# Editing a minibinder against a bacterial nucleotidyltransferase domain protein

Target sequence: MTQPVNLAARRTAYAKALQDALQRILVQLRQMPEVERVILFGSYAAGRQDLFTDLDLLVVMDSTEDFVTRTAKLRQRLSAGVDFDLLVYTPEEFTQMQDRGFLRHILATGTVLYERERATGG

Starting binder sequence: QIPFNPKLFQDFLRAARKFHRAVARAPDKGRVPRSILEDFKQDLRDLVEKFPSEASRAHMAPFLNR

Computed backbone of the complex, before any changes:
């Protein structure tokens, strides 16, 4: 007799919850004109879909607030149905830091889910 | 150039997860309690002290700038 079916059912249900949450978050973010880019990274981006998998998102958006404040405010504007984490960079920060540090790693291992069409001047 | 520090990144993500769970549980939508914001800022400052190199400070600067 193999493993109990209820464990496999729980994994399948959670994987669907993560997929549904991701789509819900993306719909909401695409409606925000200040959002330029959304990148999925971390364990979910790496293809992991067990019960310990995290949903990690990097969002590039216009803001005049510090990192902690803008991340908290965006987190409150989003409905997902699961826990998820955000890192919110401004376009200037993203441009200045994308070739080094955390951003270089996130870009090398993550997946771009959304990019706003660029307009003249930015 | 700023080399990637996987331990700093892991500790940063752990702090961010704690913060996001606190924000999600906050009762007043549209206003995050100041204590939650300050706790995360303190965690980030603690990471800078734990990893005091100029490279680590450069990694953390976007998160601690006004």
């Amino acid at each position: 007799m193999t493993q109990p079916v209820n464990l496999a059912a729980r994994r399948t249900a959670y994987a669907k919850a993560l997929q549904d949450a991701l789509q819900r978050i993306l719909v909401q973010l695409r409606q925000m004109p200040e959002v330029e880019r959304v990148i999925l990274f971390g364990s979910y981006a790496a293809g992991r879909q067990d019960l310990f998998t995290d949903l990690d998102l990097l969002v590039v958006m216009d803001s005049t607030e510090d990192f902690v404040t803008r991340t908290a405010k965006l987190r409150q504007r989003l409905s997902a149905g699961v826990d998820f984490d955000l890192l919110v960079y401004t376009p200037e920060e993203f441009t200045q830091m994308q070739d080094r540090g955390f951003l270089r790693h996130i870009l090398a291992t993550g997946t771009v889910l959304y990019e706003r069409e660029r307009a003249t001047g930015g | 150039q700023i080399p990637f520090n996987p331990k700093l990144f892991q500790d940063f993500l752990r702090a961010a997860r704690k913060f996001h769970r606190a924000v999600a549980r906050a009762p007043d939508k549209g206003r995050v309690p100041r204590s939650i914001l300050e706790d995360f800022k303190q965690d980030l400052r603690d990471l800078v002290e734990k990893f005091p190199s100029e490279a680590s400070r450069a990694h953390m600067a976007p998160f601690l700038n006004r």

The target is a bacterial polymerase beta nucleotidyltransferase domain-containing protein, and the binder is a 66-residue miniprotein with three helices. The site on the target combines hydrophobic side chains, including F67, V68, L87 and F102, with acidic ones, including D54, D66, D83 and D85. All structures and binding outcomes here come from computation, with no experimental measurement.

Each variant edits the binder and is compared with the parent sequence, meaning the best design up to that point.

## F4→Y and F12→Y

Q: Binder F4, in a loop, rests on target H105, while F12, in helix 1, sits against target F67, L87 and F102. What if both become tyrosine?

A: Predicted affinity falls. Both rings keep their partners, though binder H20 loses target R75. A hydroxyl may be costly in the hydrophobic surroundings of position 12, but neither edit is tested alone.

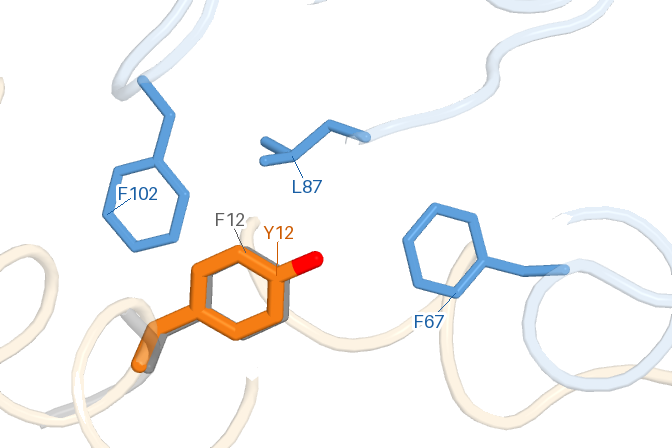
F12→Y beside target F67, L87 and F102, with the old side chain gray, the new one orange and target residues blue. Throughout, dashed lines are the polar contacts of just the one model drawn; the description keeps to bonds found in a majority of the models.

## F40→L and F63→M

Q: Binder F40, in helix 2, contacts target F67 and V68, and F63, in helix 3, contacts target F67, Y89 and F102. How do leucine and methionine compare?

A: The predicted loss is large. The binder cannot be placed reliably on the target, so there are no new contacts to read. Removing both rings around target F67 may undermine the hydrophobic center of the interface.

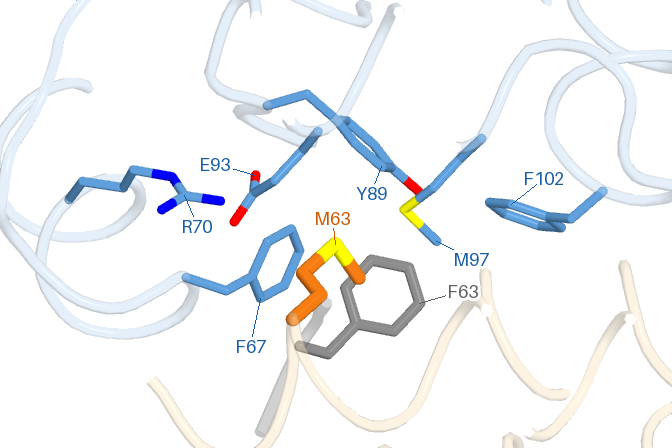
F63→M with target F67, Y89, M97 and F102.

## F4→L

Q: What happens when leucine replaces binder F4, the loop residue lying against target H105?

A: The edit is predicted to be neutral. Leucine reaches target F102 as well as H105, while binder I2 loses its contacts with target R100 and G101. These shifts may cancel out.

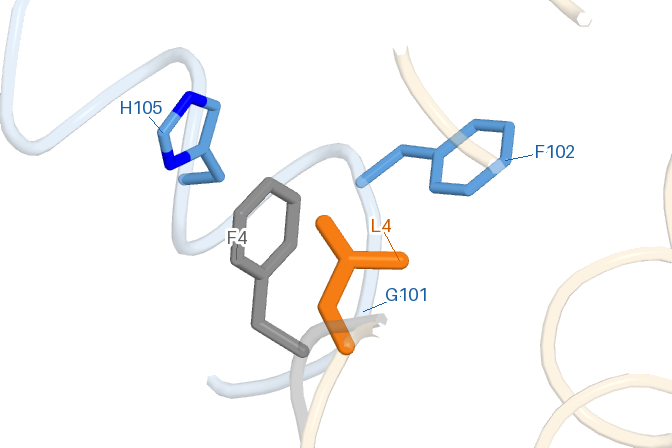
F4→L near target G101, F102 and H105.

## F4→I and R66→Y

Q: Binder F4 leans on target H105, and the binder's terminal R66 only grazes target D66. What do isoleucine and tyrosine do here?

A: Predicted affinity holds steady. I4 meets target G101, F102 and H105, and Y66 finds no lasting partner. Binder I2 again loses its contacts, and binder F19 loses target T71, possibly offsetting the added packing.

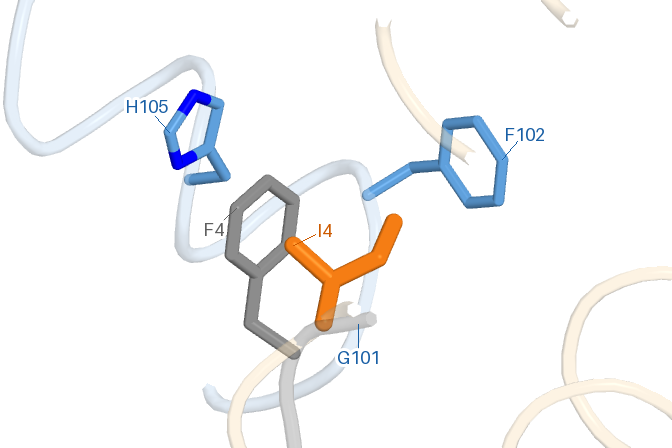
F4→I alongside target G101, F102 and H105.

## L44→F

Q: Binder L44, in helix 2, just brushes target V68. What is the effect of a larger, aromatic side chain?

A: The modelled interaction gets weaker. F44 reaches target F67, but binder F12 loses its own contact with that ring. The newcomer seems to compete for a surface that is already covered.

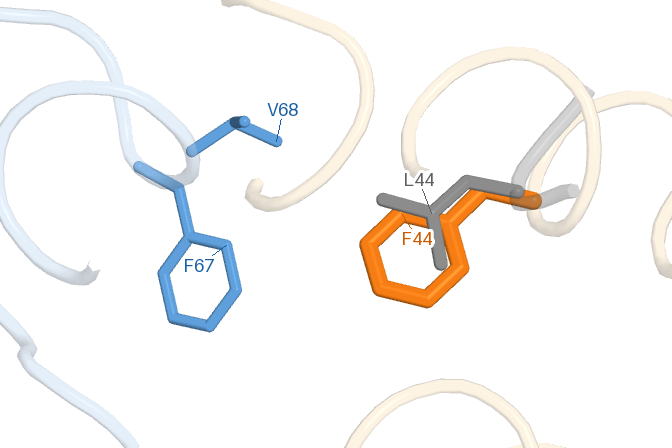
L44→F next to target F67 and V68.

## K41→R

Q: Binder K41, in helix 2, forms a salt bridge with target D66 and lies against V68. Does it matter if arginine carries the charge?

A: Predicted affinity rises, and this variant becomes the parent sequence. R41 keeps both interactions and adds a hydrogen bond to target T69. Its broad guanidinium group can serve neighboring partners at once, which plausibly accounts for the advantage over lysine.

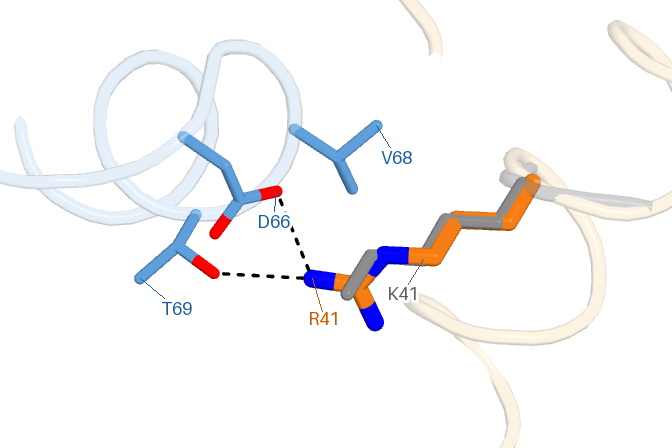
K41→R with target D66, V68 and T69.

## H20→N and N65→R

Q: Binder H20, in helix 1, contacts target R75, D85 and L86 and hydrogen-bonds to the L86 backbone. N65, in the binder's tail, hardly reaches target D66. What follows from asparagine at 20 and arginine at 65?

A: The pair gives a predicted gain, and both edits join the parent sequence. N20 keeps the backbone bond and the packing with target D85 and L86, while R65 only skims target D66 and E93. A compact amide may fit the strand better, or the added positive charge may suit the acidic surface. The contributions cannot be separated.

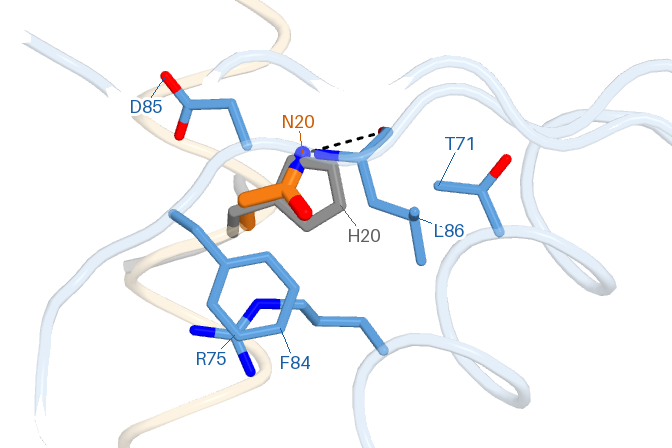
H20→N near target R75, D85 and L86.

## L8→Y

Q: Binder L8, in helix 1, touches target F102. How does tyrosine fare against that ring?

A: It is predicted to be deleterious. Y8 still meets target F102, but binder F4 and M60 lose it, and binder H59 loses target G101. Although other contacts appear, the bulkier side chain probably disturbs the packing around F102.

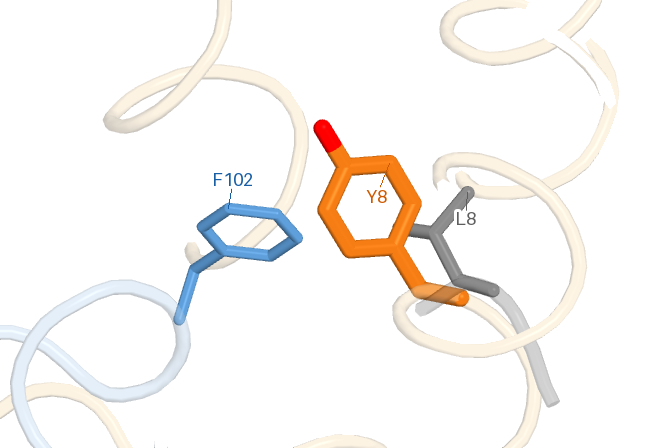
L8→Y beside target F102.

## D28→E

Q: Binder D28, in a loop, hydrogen-bonds through its backbone to target Q76. What if its side chain grows by a methylene?

A: The modelled interaction is about as strong as before. E28 makes only glancing contact with target Q76, suggesting that this backbone bond contributes little.

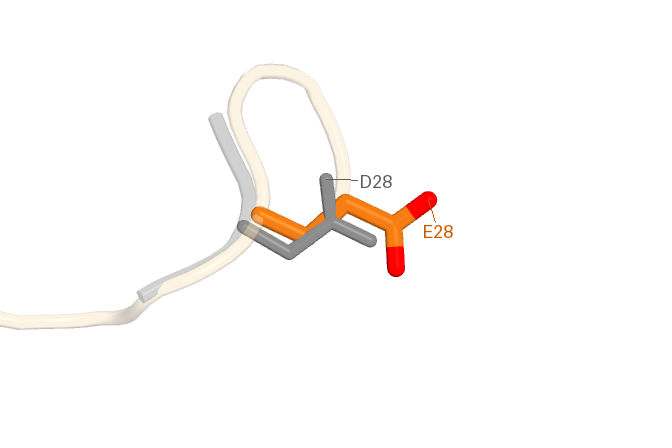
D28→E, with no target residue close enough to be drawn.

## R41→N

Q: Binder R41 engages target D66, V68 and T69. What happens with a short, neutral amide in its place?

A: Predicted affinity drops. N41 retains the contact with target V68 but loses the salt bridge and the hydrogen bond. A polar amide probably offers too little hydrophobic packing to compensate.

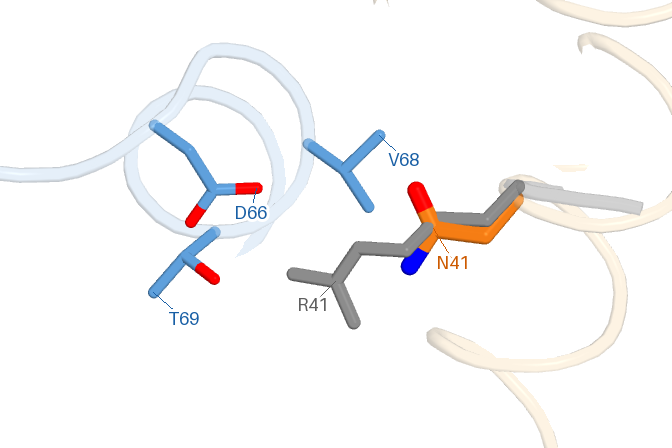
R41→N near target D66, V68 and T69.

## F9→A and F63→Y

Q: Binder F9, in helix 1, covers target F102, H105 and I106, while binder F63 meets target F67, Y89 and F102. What comes of trimming the first to alanine and giving the second a hydroxyl?

A: Together, the edits are predicted to be neutral. A9 keeps only target F102. Y63 adds contact with target M97 and a hydrogen bond to Y89, and binder N20 gains one to target R75. Either these additions balance the missing ring, or F9 matters less than its contacts suggest.

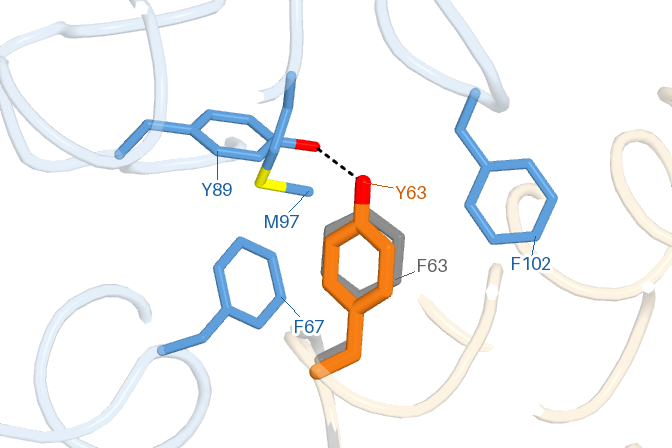
F63→Y among target F67, Y89, M97 and F102.

## N20→Y

Q: Binder N20 lies along target D85 and L86, bonding to the L86 backbone. How does the site respond to tyrosine?

A: The result is a predicted loss. Y20 keeps those interactions and reaches target T71, but binder F19, R21 and V23 lose their packing against target T71, D83 and A72, respectively. The large ring likely interferes with how helix 1 sits.

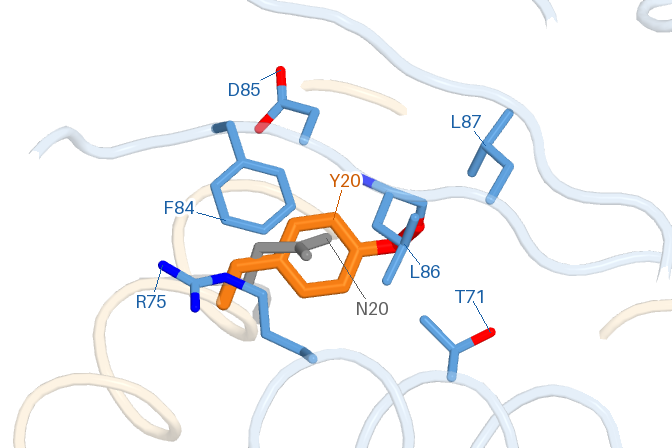
N20→Y with target T71, R75, D85 and L86.

## R17→P

Q: Binder R17, in helix 1, pairs its charge with target D54 and rests against D85. What does proline do here?

A: The modelled interaction weakens. P17 still touches target D85, but the salt bridge disappears and binder F40 loses target F67. Proline has neither a charge nor the backbone NH that a helix uses for hydrogen bonding, and both may matter.

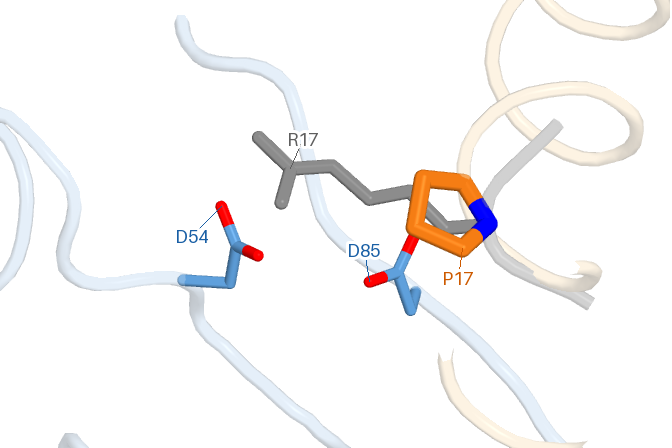
R17→P beside target D54 and D85.

## H59→E and F63→H

Q: In helix 3, binder H59 contacts target G101 and F102, and binder F63 sits among target F67, Y89 and F102. What if they become glutamate and histidine?

A: The combination is predicted to be beneficial and is carried into the parent sequence. Both positions keep their packing partners, while E59 hydrogen-bonds to the backbone of target F102 and H63 to target Y89. Binder I2 also regains its backbone bond with target G101, though binder F4 loses target F102. Adding polar bonds while preserving most of the packing is a likely reason, but neither edit can be credited alone.

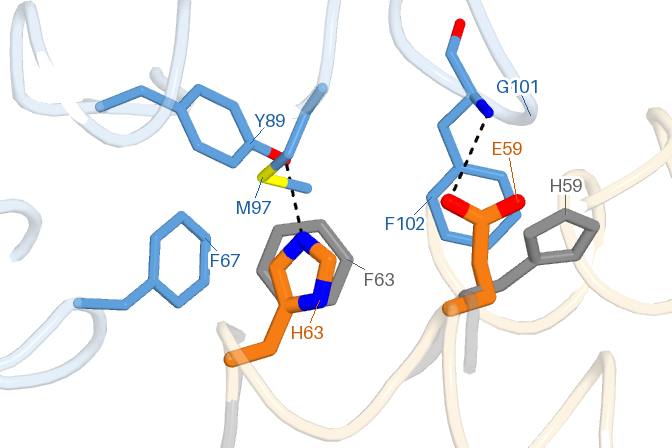
H59→E and F63→H with target F67, Y89, G101 and F102.

## F9→N and A16→P

Q: Within helix 1, binder F9 lies against target F102, H105 and I106, and binder A16 scarcely meets target L87. How do asparagine at 9 and proline at 16 fare?

A: Predicted affinity falls sharply. N9 keeps only target F102, and P16 presses against target L87. Binder I2, L8 and F12 lose interactions with target G101, F102 and F67, respectively. Proline may distort the helix, and asparagine may be poorly suited to its largely hydrophobic surroundings.

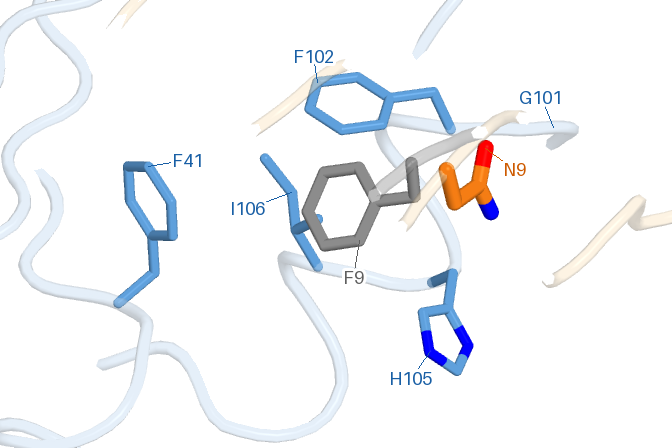
F9→N near target F41, F102, H105 and I106.

## L13→R and G30→S

Q: Binder L13, in helix 1, contacts target F41, while the binder's loop residue G30 lightly touches target Q76. What do arginine and serine change?

A: There is no clear predicted gain or loss. R13 keeps target F41 and forms a salt bridge with D56, while S30 stays peripheral. The new charge pair may only repay the cost of shedding water.

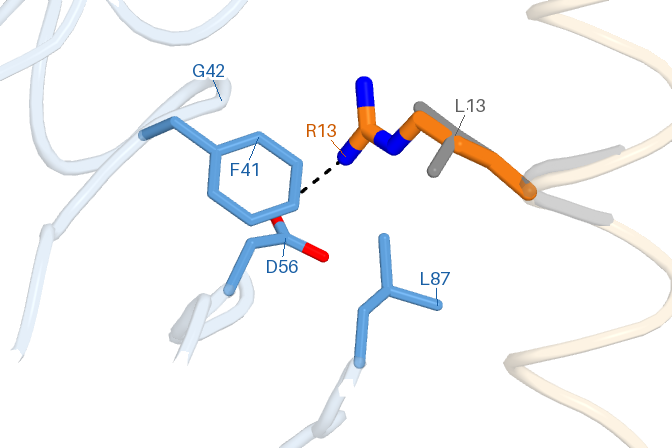
L13→R alongside target F41, D56 and L87.

## R41→V

Q: Binder R41 has a salt bridge to target D66, a hydrogen bond to T69 and packing against V68. What if it becomes a small hydrophobic residue?

A: Predicted affinity is essentially unchanged, and the parent sequence keeps arginine. V41 touches only target V68, just as asparagine does, so the contacts do not explain their different outcomes. Valine may simply be a better chemical match for that nonpolar neighbor.

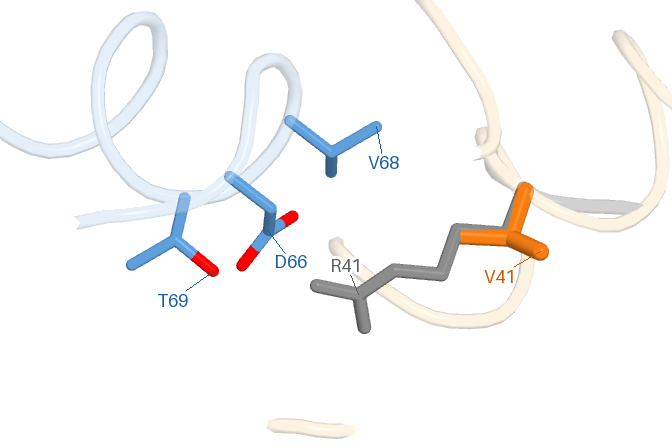
R41→V with target D66, V68 and T69.

## L13→F and R17→K

Q: Binder L13 rests on target F41, and binder R17 now forms salt bridges with target D54 and D85. How do phenylalanine and lysine compare?

A: The pair is predicted to be neutral. F13 touches target D56 as well as F41. K17 keeps the bridge to target D54 and still lies against D85, without the charge pairing there. Preserving each position's general chemistry may be enough.

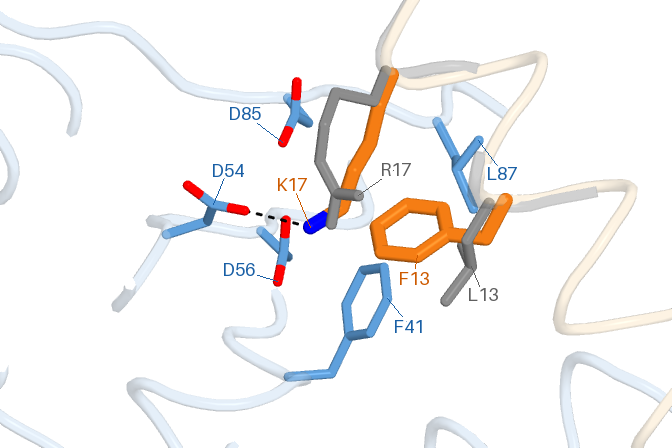
L13→F and R17→K near target F41, D54, D56 and D85.

## The resulting design

The best design overall carries H20→N, K41→R, H59→E, F63→H and N65→R, and shows a large predicted gain over the start.

Final binder sequence: QIPFNPKLFQDFLRAARKFNRAVARAPDKGRVPRSILEDFRQDLRDLVEKFPSEASRAEMAPHLRR

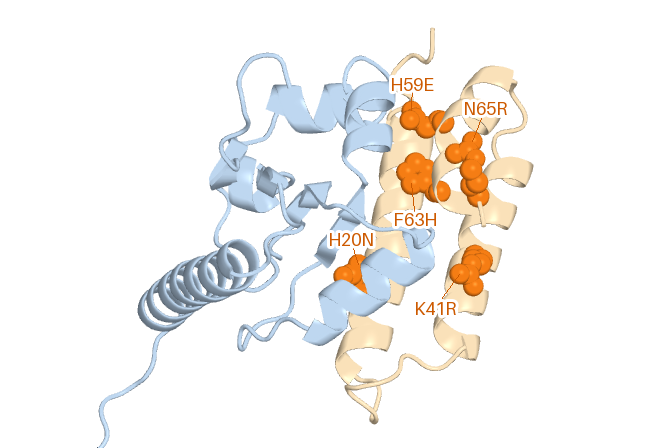
The whole final complex, with the target pale blue, the binder pale orange and side chains that differ from the start as orange spheres.

## What this target wants from a binder

The predictions favor a closely fitted hydrophobic center. Binder L8, F12, F19, F40 and M60 together cover target F67, V68, L87 and F102. Binder positions 4, 13 and 28 appear more tolerant of change.

Around that center, the favored design uses well-placed polar groups. A compact asparagine at binder position 20 bonds to the backbone of target L86. Glutamate at 59 and histidine at 63, favored as a pair, bond to the target's F102 backbone and to Y89. A positive side chain at binder position 17 complements target D54. At binder position 41, arginine engages target D66, V68 and T69, though valine is predicted to do about as well.

The predictions argue against proline in helix 1, bulky rings at binder positions 8, 20 and 44, and asparagine at 41. They also disfavor tyrosines at 4 and 12 together and, strongly, removing the rings at 40 and 63 together. A larger side chain that displaces its neighbors' contacts tends to lower predicted affinity, even when it reaches more of the target itself.